The target is ureidoglycolate hydrolase from Synechococcales.

Target sequence: MIEHQPLQAGSLLDPRLEACGTALREVDDMTLPGEHDAELSFGPGTLRYYVMRIPRRPLRIAAMTRHLNATQCLSSAEARSFWLLLAPPDTKGPVLDASAAWLLRIEAGEGIKLHLGTWHAGPLFDADSASFFNLELSDTNQNDHETLKLNRSIAVELN

Starting minibinder sequence: MIIEKVYEFPSSEPFYAVALIMKASEEAAVQGDPGEVARVKSHEREDEGGITRLTVRVEIRERR

Co-folded model of the target and the binder:
């Protein structure tokens, strides 16, 4: 029997992030635009930028979600750390390979832009509920929301 | 195939709706065969007596 330990988080400096998204980190006001800025791409429709409140979610993940038409952006509205389970958009197969998934920790004052098609689960956090600045399309959760199961569930630790 | 999930929550806590819609999608994906994805087709709310009844319809279909 194969026994899998709970995933430990990487940071926004983790090299696996490049395939999944772009870190949003503070820069000095005079910093020139550069390759580290998040490049946003949205399909047709109305952008929606709002504060999303959600309840605590399970720390054992059996499926992941992607958006093909929105480079969704997330950051805490509460000055708290949060986590996302991520896998690259080019992950193939009839189910998601759990070995391709990894856990990202995002600190207060930081955020993430997900690439189009990045598989994700979250936000995860250690509280009864939490709020997030969320940039997407107004119809993302109706027309651009695909969920695919993992080949095994993944336990994570929030640390 | 379309499957239907029904949930109830206090109407005073409407923020549960998005989490339950995501839960419905995840449960449907687990229920499908390899090569299938889940997508939310519709969701409806009915409020009665301080309780919201949320119905989520999820399509399970072949991944393109």
């Amino acid at each position: 029997m194969i026994e899998h330990q709970p995933l430990q988080a990487g940071s926004l400096l983790d090299p696996r992030l490049e395939a999944c998204g772009t870190a949003l980190r503070e820069v000095d006001d005079m910093t020139l635009p550069g390759e580290h800025d998040a490049e946003l791409s949205f399909g047709p429709g109305t952008l929606r930028y709002y504060v999303m409140r959600i309840p605590r979610r399970p720390l054992r993940i059996a499926a992941m979600t992607r958006h093909l038409n929105a480079t969704q952006c997330l950051s805490s509205a509460e000055a708290r750390s949060f986590w996302l389970l991520l896998a690259p958009p080019d992950t193939k197969g009839p189910v998601l390979d759990a070995s391709a998934a990894w856990l990202l920790r995002i600190e207060a004052g930081e955020g993430i832009k997900l690439h189009l098609g990045t598989w994700h689960a979250g936000p995860l956090f250690d509280a009864d509920s939490a709020s997030f600045f969320n940039l997407e399309l107004s119809d993302t959760n109706q027309n651009d929301h695909e969920t695919l199961k993992l080949n095994r569930s993944i336990a994570v630790e929030l640390n | 195939m379309i499957i239907e999930k029904v949930y109830e929550f206090p109407s005073s806590e409407p923020f549960y709706a998005v989490a339950l819609i995501m839960k419905a999608s995840e449960e449907a994906a687990v229920q499908g065969d390899p090569g299938e994805v889940a997508r939310v087709k519709s969701h409806e709310r009915e409020d009665e007596g301080g309780i919201t009844r949320l119905t989520v319809r999820v399509e399970i279909r072949e991944r393109r």

Nothing here has been tested in the lab: the structures and all effects on binding are model predictions.

Step 1 makes the binder edits A29V and G32W, and the result ranks far worse than the starting sequence. In the binder's first helix, A29 rests against target T147 and L148, while G32 in the following loop makes a backbone hydrogen bond to target K149. The variant cannot be placed on the target with confidence. Added bulk may crowd this region, but neither edit can be blamed alone.

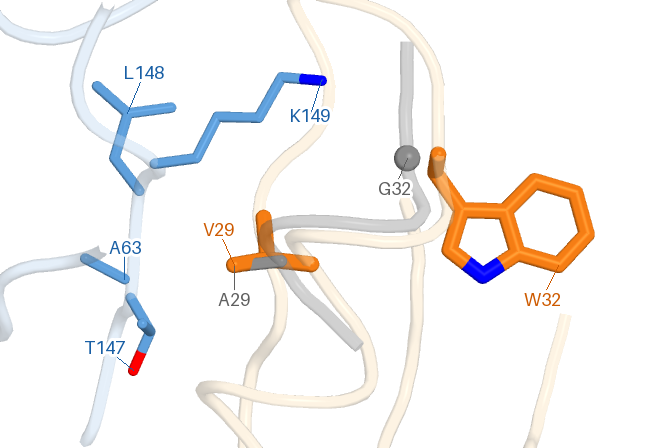
A29V and G32W near target T147, L148 and K149, with old side chains in gray, new ones in orange and target residues in blue. The close-ups each come from a single predicted structure, whose polar contacts are dashed; only those that persist from model to model count as bonds in the text.

Step 2 pairs V18L with A19G, for a predicted gain. On the helix, V18 touches target I54, and the longer leucine also reaches target M52. Glycine gives up most of the contact that A19 has with target P55. Wider hydrophobic contact plausibly outweighs that loss, though the edits are not tested separately. Both enter the parent sequence, the best design so far and the basis for each new comparison.

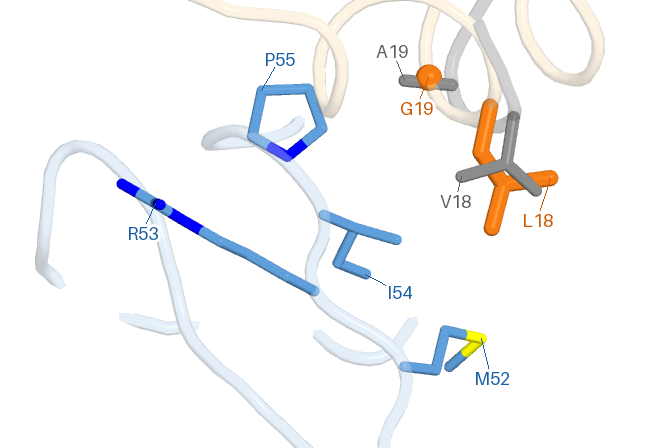
V18L and A19G beside target M52, I54 and P55.

In step 3, the helix edits F15W, M22L and S25V are predicted to be tolerated, with little change in rank. Binder F15 lies against target R53, P55 and S129, of which tryptophan keeps only R53. Leucine meets target R57 as M22 does, and valine cannot make the hydrogen bond from S25 to target T147. The lost contacts seem minor or compensated, and the parent sequence stays.

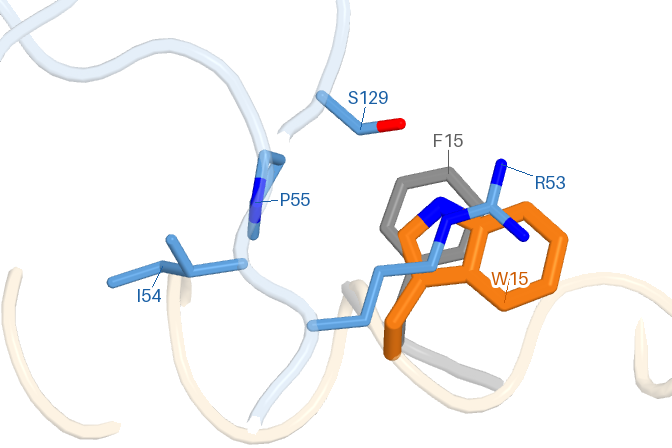
F15W with target R53, P55 and S129.

Step 4 combines A29G and V37R, a large predicted loss. Binder V37, on the second strand, sits against target E146 and L148, and binder A29 also touches that leucine. No reliable binding arrangement emerges for the variant. Removing a methyl group and introducing a long, charged side chain probably spoils the nonpolar packing around target L148.

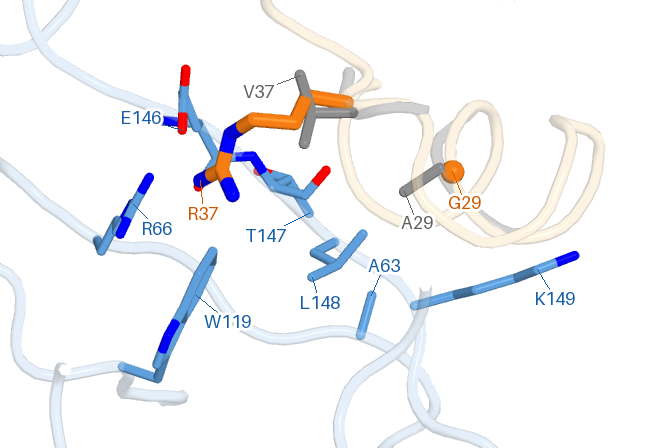
V37R and A29G laid onto the parent's pose, near target E146, T147 and L148.

Step 5 brings F15I, A38K and R63V, which together are expected to hurt badly. In the parent, binder A38 pairs its backbone with target T147. Binder R63 touches target L148 and hydrogen-bonds to the backbone of target T91 and G93, despite the nearby positive charge of target R66. Valine cannot supply those bonds, but with no dependable model of the complex, the other edits remain suspects too.

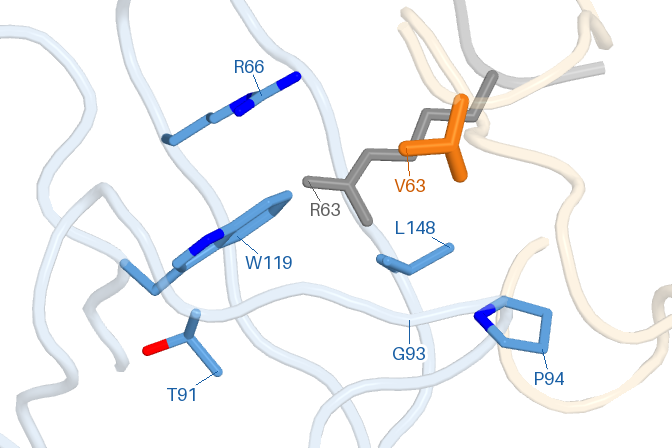
R63V among target R66, T91, G93 and L148.

With Y16V and A29D, step 6 ranks far below the parent sequence. The edits replace a ring that lies on target P55 and a methyl group that fits against target T147 and L148, and the model no longer settles on a placement. Forcing a charged aspartate against the target's leucine is a plausible cause, although Y16V may contribute.

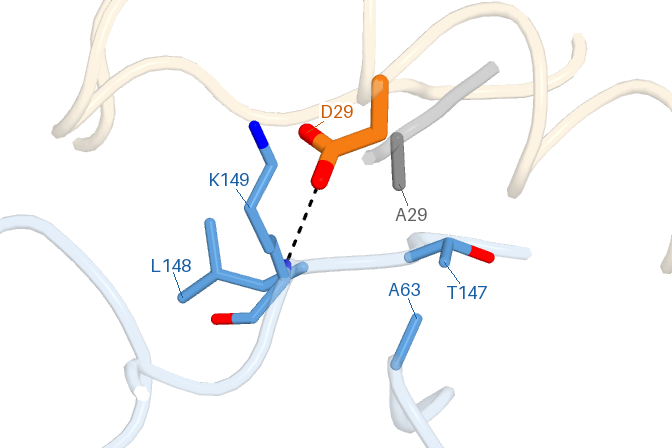
A29D facing target T147, L148 and K149.

Step 7 introduces Y16I, A38Y and V40Q, and is predicted to be severely damaging. Binder position 16 loses its hold on target P55, while Y38 preserves the backbone pairing with target T147. Binder V40 has both packing and a backbone hydrogen bond with target H145, whereas glutamine only grazes target N141 and Q142. Binder L18 and A29 also lose target M52 and L148 respectively, suggesting that the whole binder shifts.

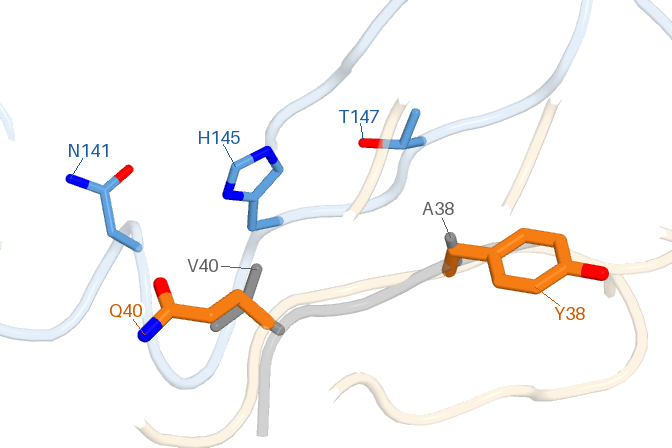
A38Y and V40Q alongside target N141, H145 and T147.

Step 8 tests F15W alone, and it ranks level with the parent sequence. Tryptophan covers target R53 and P55 but lacks phenylalanine's contact with target S129. The larger ring appears to fit without adding anything, so F15 remains.

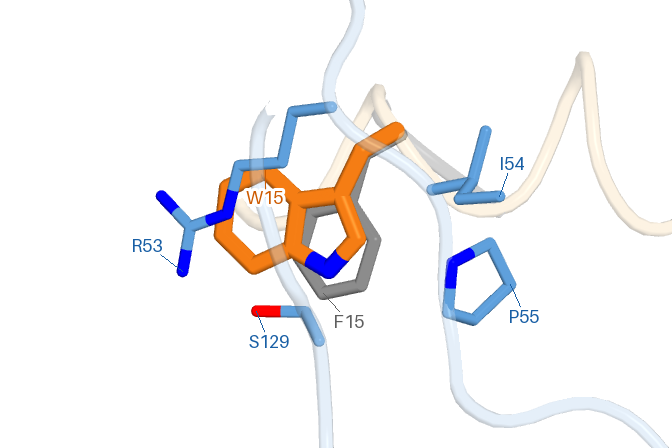
F15W next to target R53, I54, P55 and S129.

The edits of step 9, E26W, R39L and V40H, give a predicted loss. Tryptophan still touches target R57 but cannot form the salt bridge that E26 makes. Leucine drops the hydrogen bonds from R39 to the backbone of target Q142 and N143, leaning on target E146 instead. Histidine at 40 leaves target H145 for Q142. Trading specific polar bonds for simple packing is a likely cost.

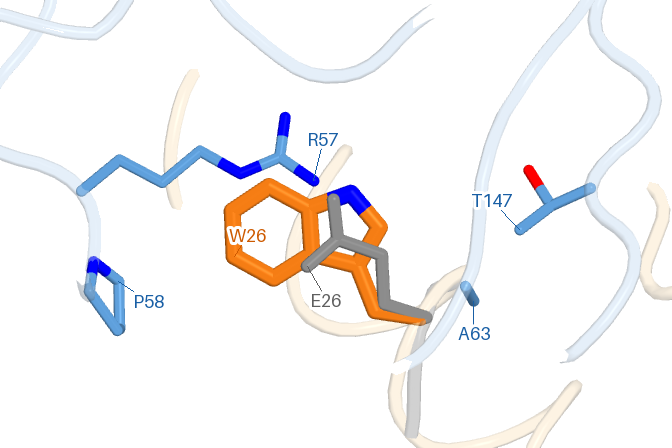
E26W near target R57 and A63.

Step 10, R39H with V40Y, ranks worse than the parent sequence. Binder H39 lies against target E146 and binder Y40 against target Q142, and the hydrogen bonds these positions made to target Q142, N143 and H145 disappear. Since binder E26 is untouched here, disturbing this part of the strand seems sufficient to lower the rank.

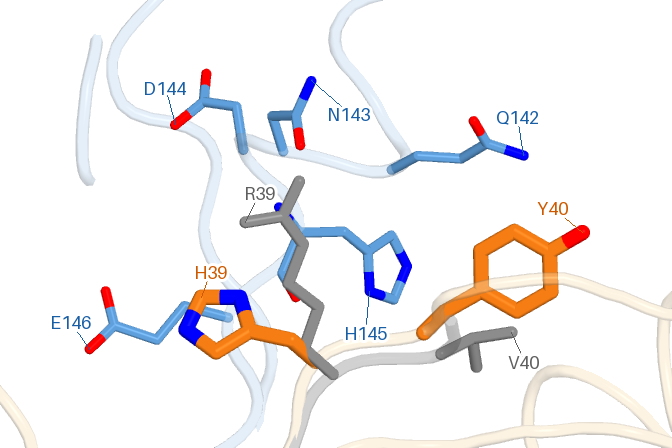
R39H and V40Y along target residues Q142 to E146.

Step 11 makes Y16F, D33A and A38S, a combination predicted to be neutral. Phenylalanine keeps the contact with target P55, so the tyrosine hydroxyl looks dispensable. Binder loop position 33 only brushes target K149 with either residue. Serine retains the pairing with target T147, as suits a bond made by the backbone. None of these edits is carried forward.

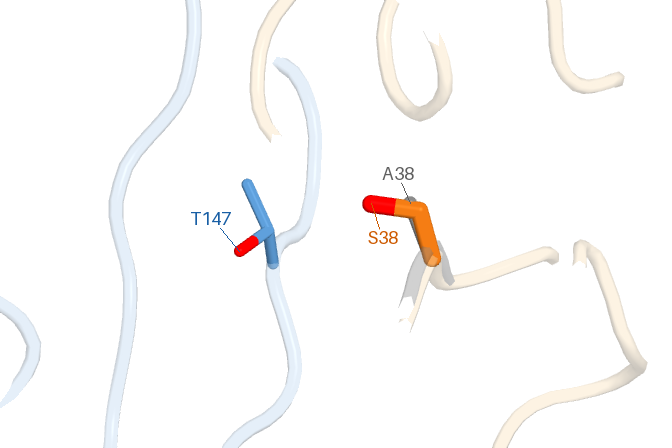
A38S opposite target T147.

In step 12, the single edit V40I is expected to help. Isoleucine stays against target H145, pairs backbone to backbone with it, and extends to target N141. Like valine it is beta-branched and suits a strand, and its extra carbon probably fills the site better. The gain comes despite losing the hydrogen bond from binder S25 to target T147. V40I joins the parent sequence.

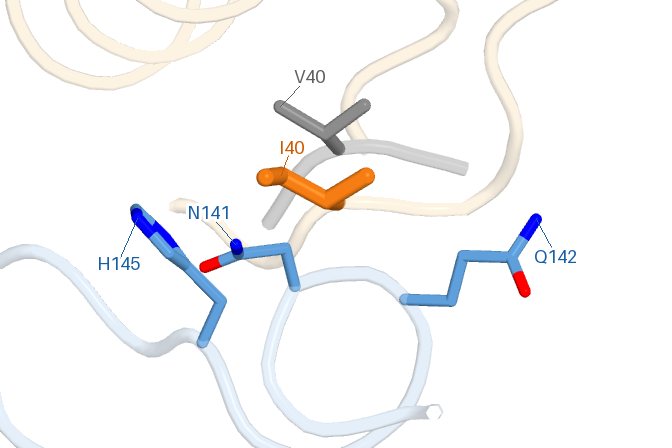
V40I with target N141, Q142 and H145.

Step 13 edits the helix with F15Y, Y16L and M22Q, and is predicted to be advantageous. Binder Y15 keeps target R53, P55 and S129, and binder L16 keeps target P55. The clearest change is at 22, where methionine's packing against target I54 and R57 gives way to glutamine hydrogen bonds with target T65 and H145. The amide may explain the gain, though it is not isolated. All three edits pass into the parent sequence.

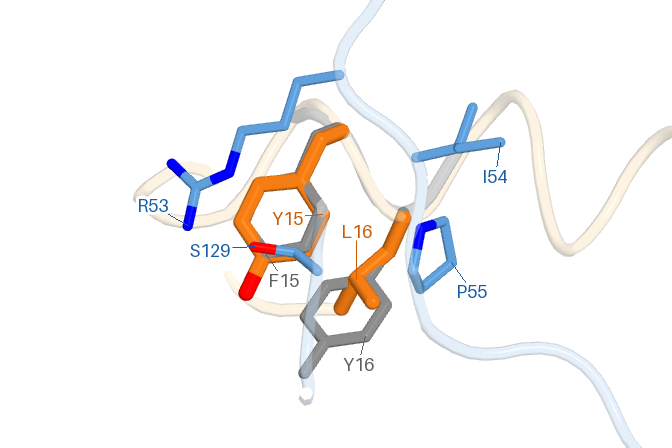
F15Y and Y16L by target R53, P55 and S129.

Step 14 applies Y15F and V37L, leaving the rank about the same. Phenylalanine holds tyrosine's contacts and adds target I54, while leucine meets target E146 and L148 just as valine does. This suggests that the hydroxyl at 15 matters little and that 37 accepts a slightly larger hydrophobic residue. The parent sequence is unchanged.

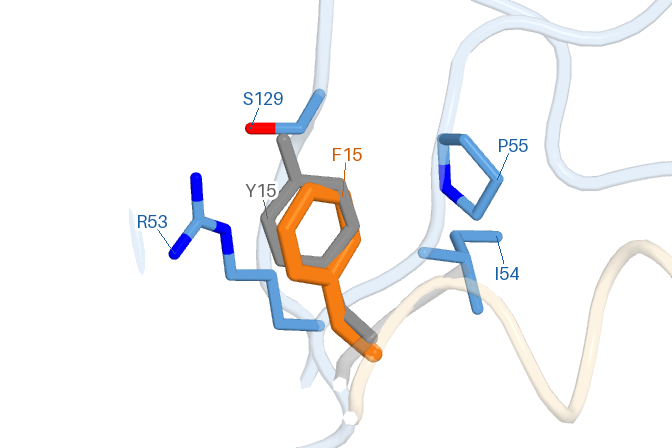
Y15F against target R53, I54, P55 and S129.

Step 15 is the reversal I40V, a predicted loss. In this background valine only skims target N141 and Q142, without the packing and backbone pairing at target H145. Farther along the strand, binder H43 loses its hydrogen bond to target N141 and its contact with target Q142. Together with step 12, this suggests that isoleucine seats this end of the strand, and I40 stays.

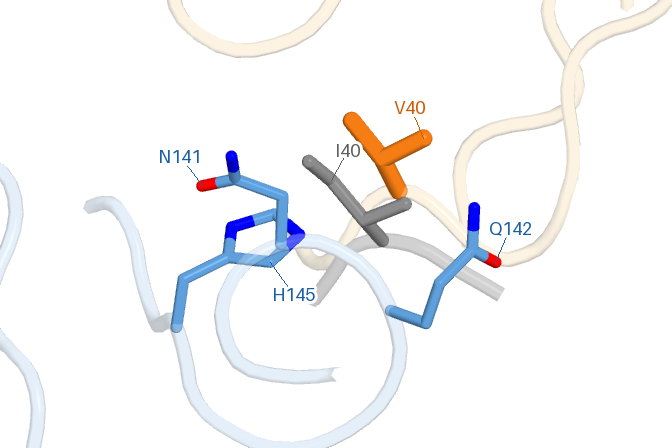
I40V beside target N141, Q142 and H145.

In step 16, L18D, E26D and V30S are predicted to be tolerated, with no clear gain. Binder D18 gives up target M52, keeps target I54 and forms a salt bridge with target R57, which the shortened D26 no longer makes. Binder position 30 remains marginal to the interface. One salt bridge may be standing in for the other. The edits are not kept.

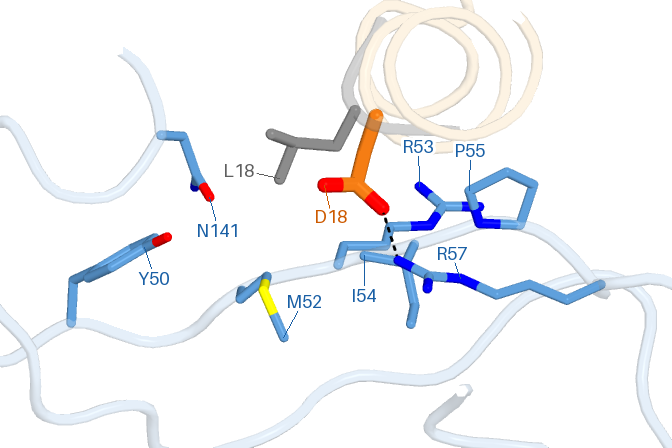
L18D near target M52, I54 and R57.

Step 17 combines S25Y, G35I and V37N, and ranks far worse. In the parent, binder S25 scarcely reaches the target, binder G35 makes a backbone hydrogen bond with target P94, and binder V37 covers target E146 and L148. The variant has no trustworthy placement, so contacts cannot identify the cause. Isoleucine may distort the glycine loop, asparagine may suit the nonpolar contact poorly, or tyrosine may not fit.

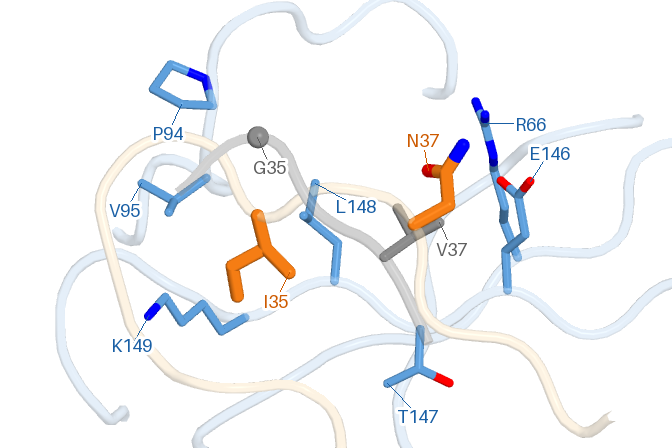
V37N and G35I laid onto the parent's pose, near target P94, E146 and L148.

Step 18 makes Q22W, A29W and P34M, a large predicted loss. Binder W22 spreads over target M52, I54, R57 and H145 and hydrogen-bonds to target N141, but forfeits glutamine's bonds to target T65 and H145. Binder W29 adds contact with target K149 while binder G32 loses its backbone bond there, and position 34 moves from target P94 to V95. The bulky rings touch more of the target, yet may displace the binder's loop.

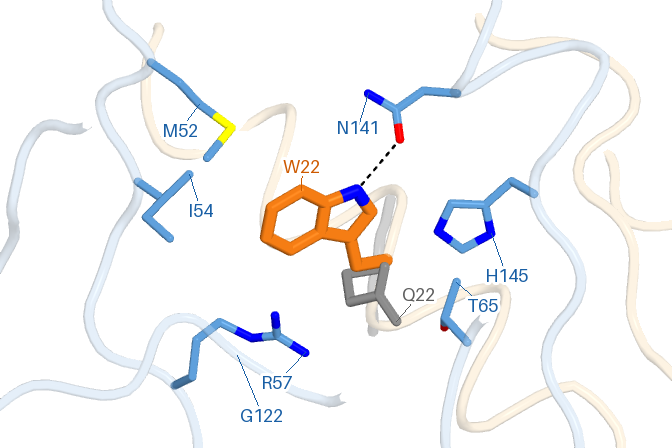
Q22W among target M52, I54, R57, T65, N141 and H145.

The best design overall is the parent sequence from step 13, carrying F15Y, Y16L, V18L, A19G, M22Q and V40I. It ranks far better than the start, and its interface is predicted with confidence.

Final sequence: MIIEKVYEFPSSEPYLALGLIQKASEEAAVQGDPGEVARIKSHEREDEGGITRLTVRVEIRERR

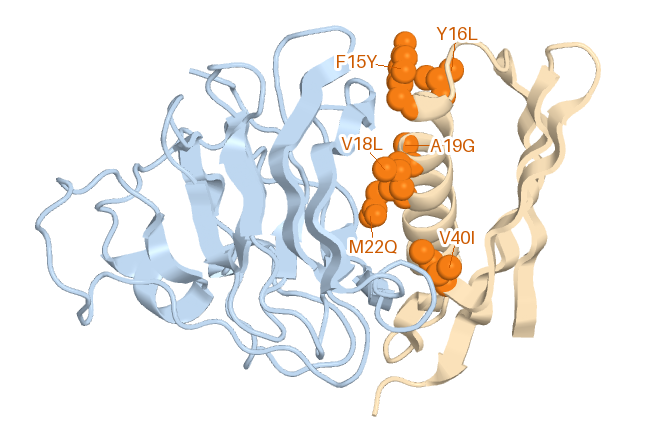
The whole final complex, with the target in pale blue, the binder in pale orange and side chains that differ from the start as orange spheres.

The predictions favor a binder strand that pairs with target H145 and T147 through the backbone of positions 40 and 38. Isoleucine at 40 is the best-supported choice, outranking valine in both directions of the swap. Variants with glutamine, histidine or tyrosine there rank worse, though always alongside other edits. The same caution applies to the preference for arginine at 39, valine or leucine at 37, and a small residue at 38.

On the binder's helix, the predictions favor an aromatic ring at 15, leucine or an aromatic ring at 16 against target P55, leucine at 18 with glycine at 19, and glutamine at 22 for target T65 and H145. An acidic partner for target R57 appears useful, whether glutamate at 26 or aspartate at 18. The hydrogen bond from binder S25 looks optional.

Binder A29 is best left alone, since every variant that changes it ranks far worse. Binder loop residues G32, P34, G35 and R63 also look worth keeping, although each is changed only once and in combination. The main things to avoid are large or polar replacements at binder positions 29 and 37, around target L148, and extra bulk that comes at the cost of backbone hydrogen bonds.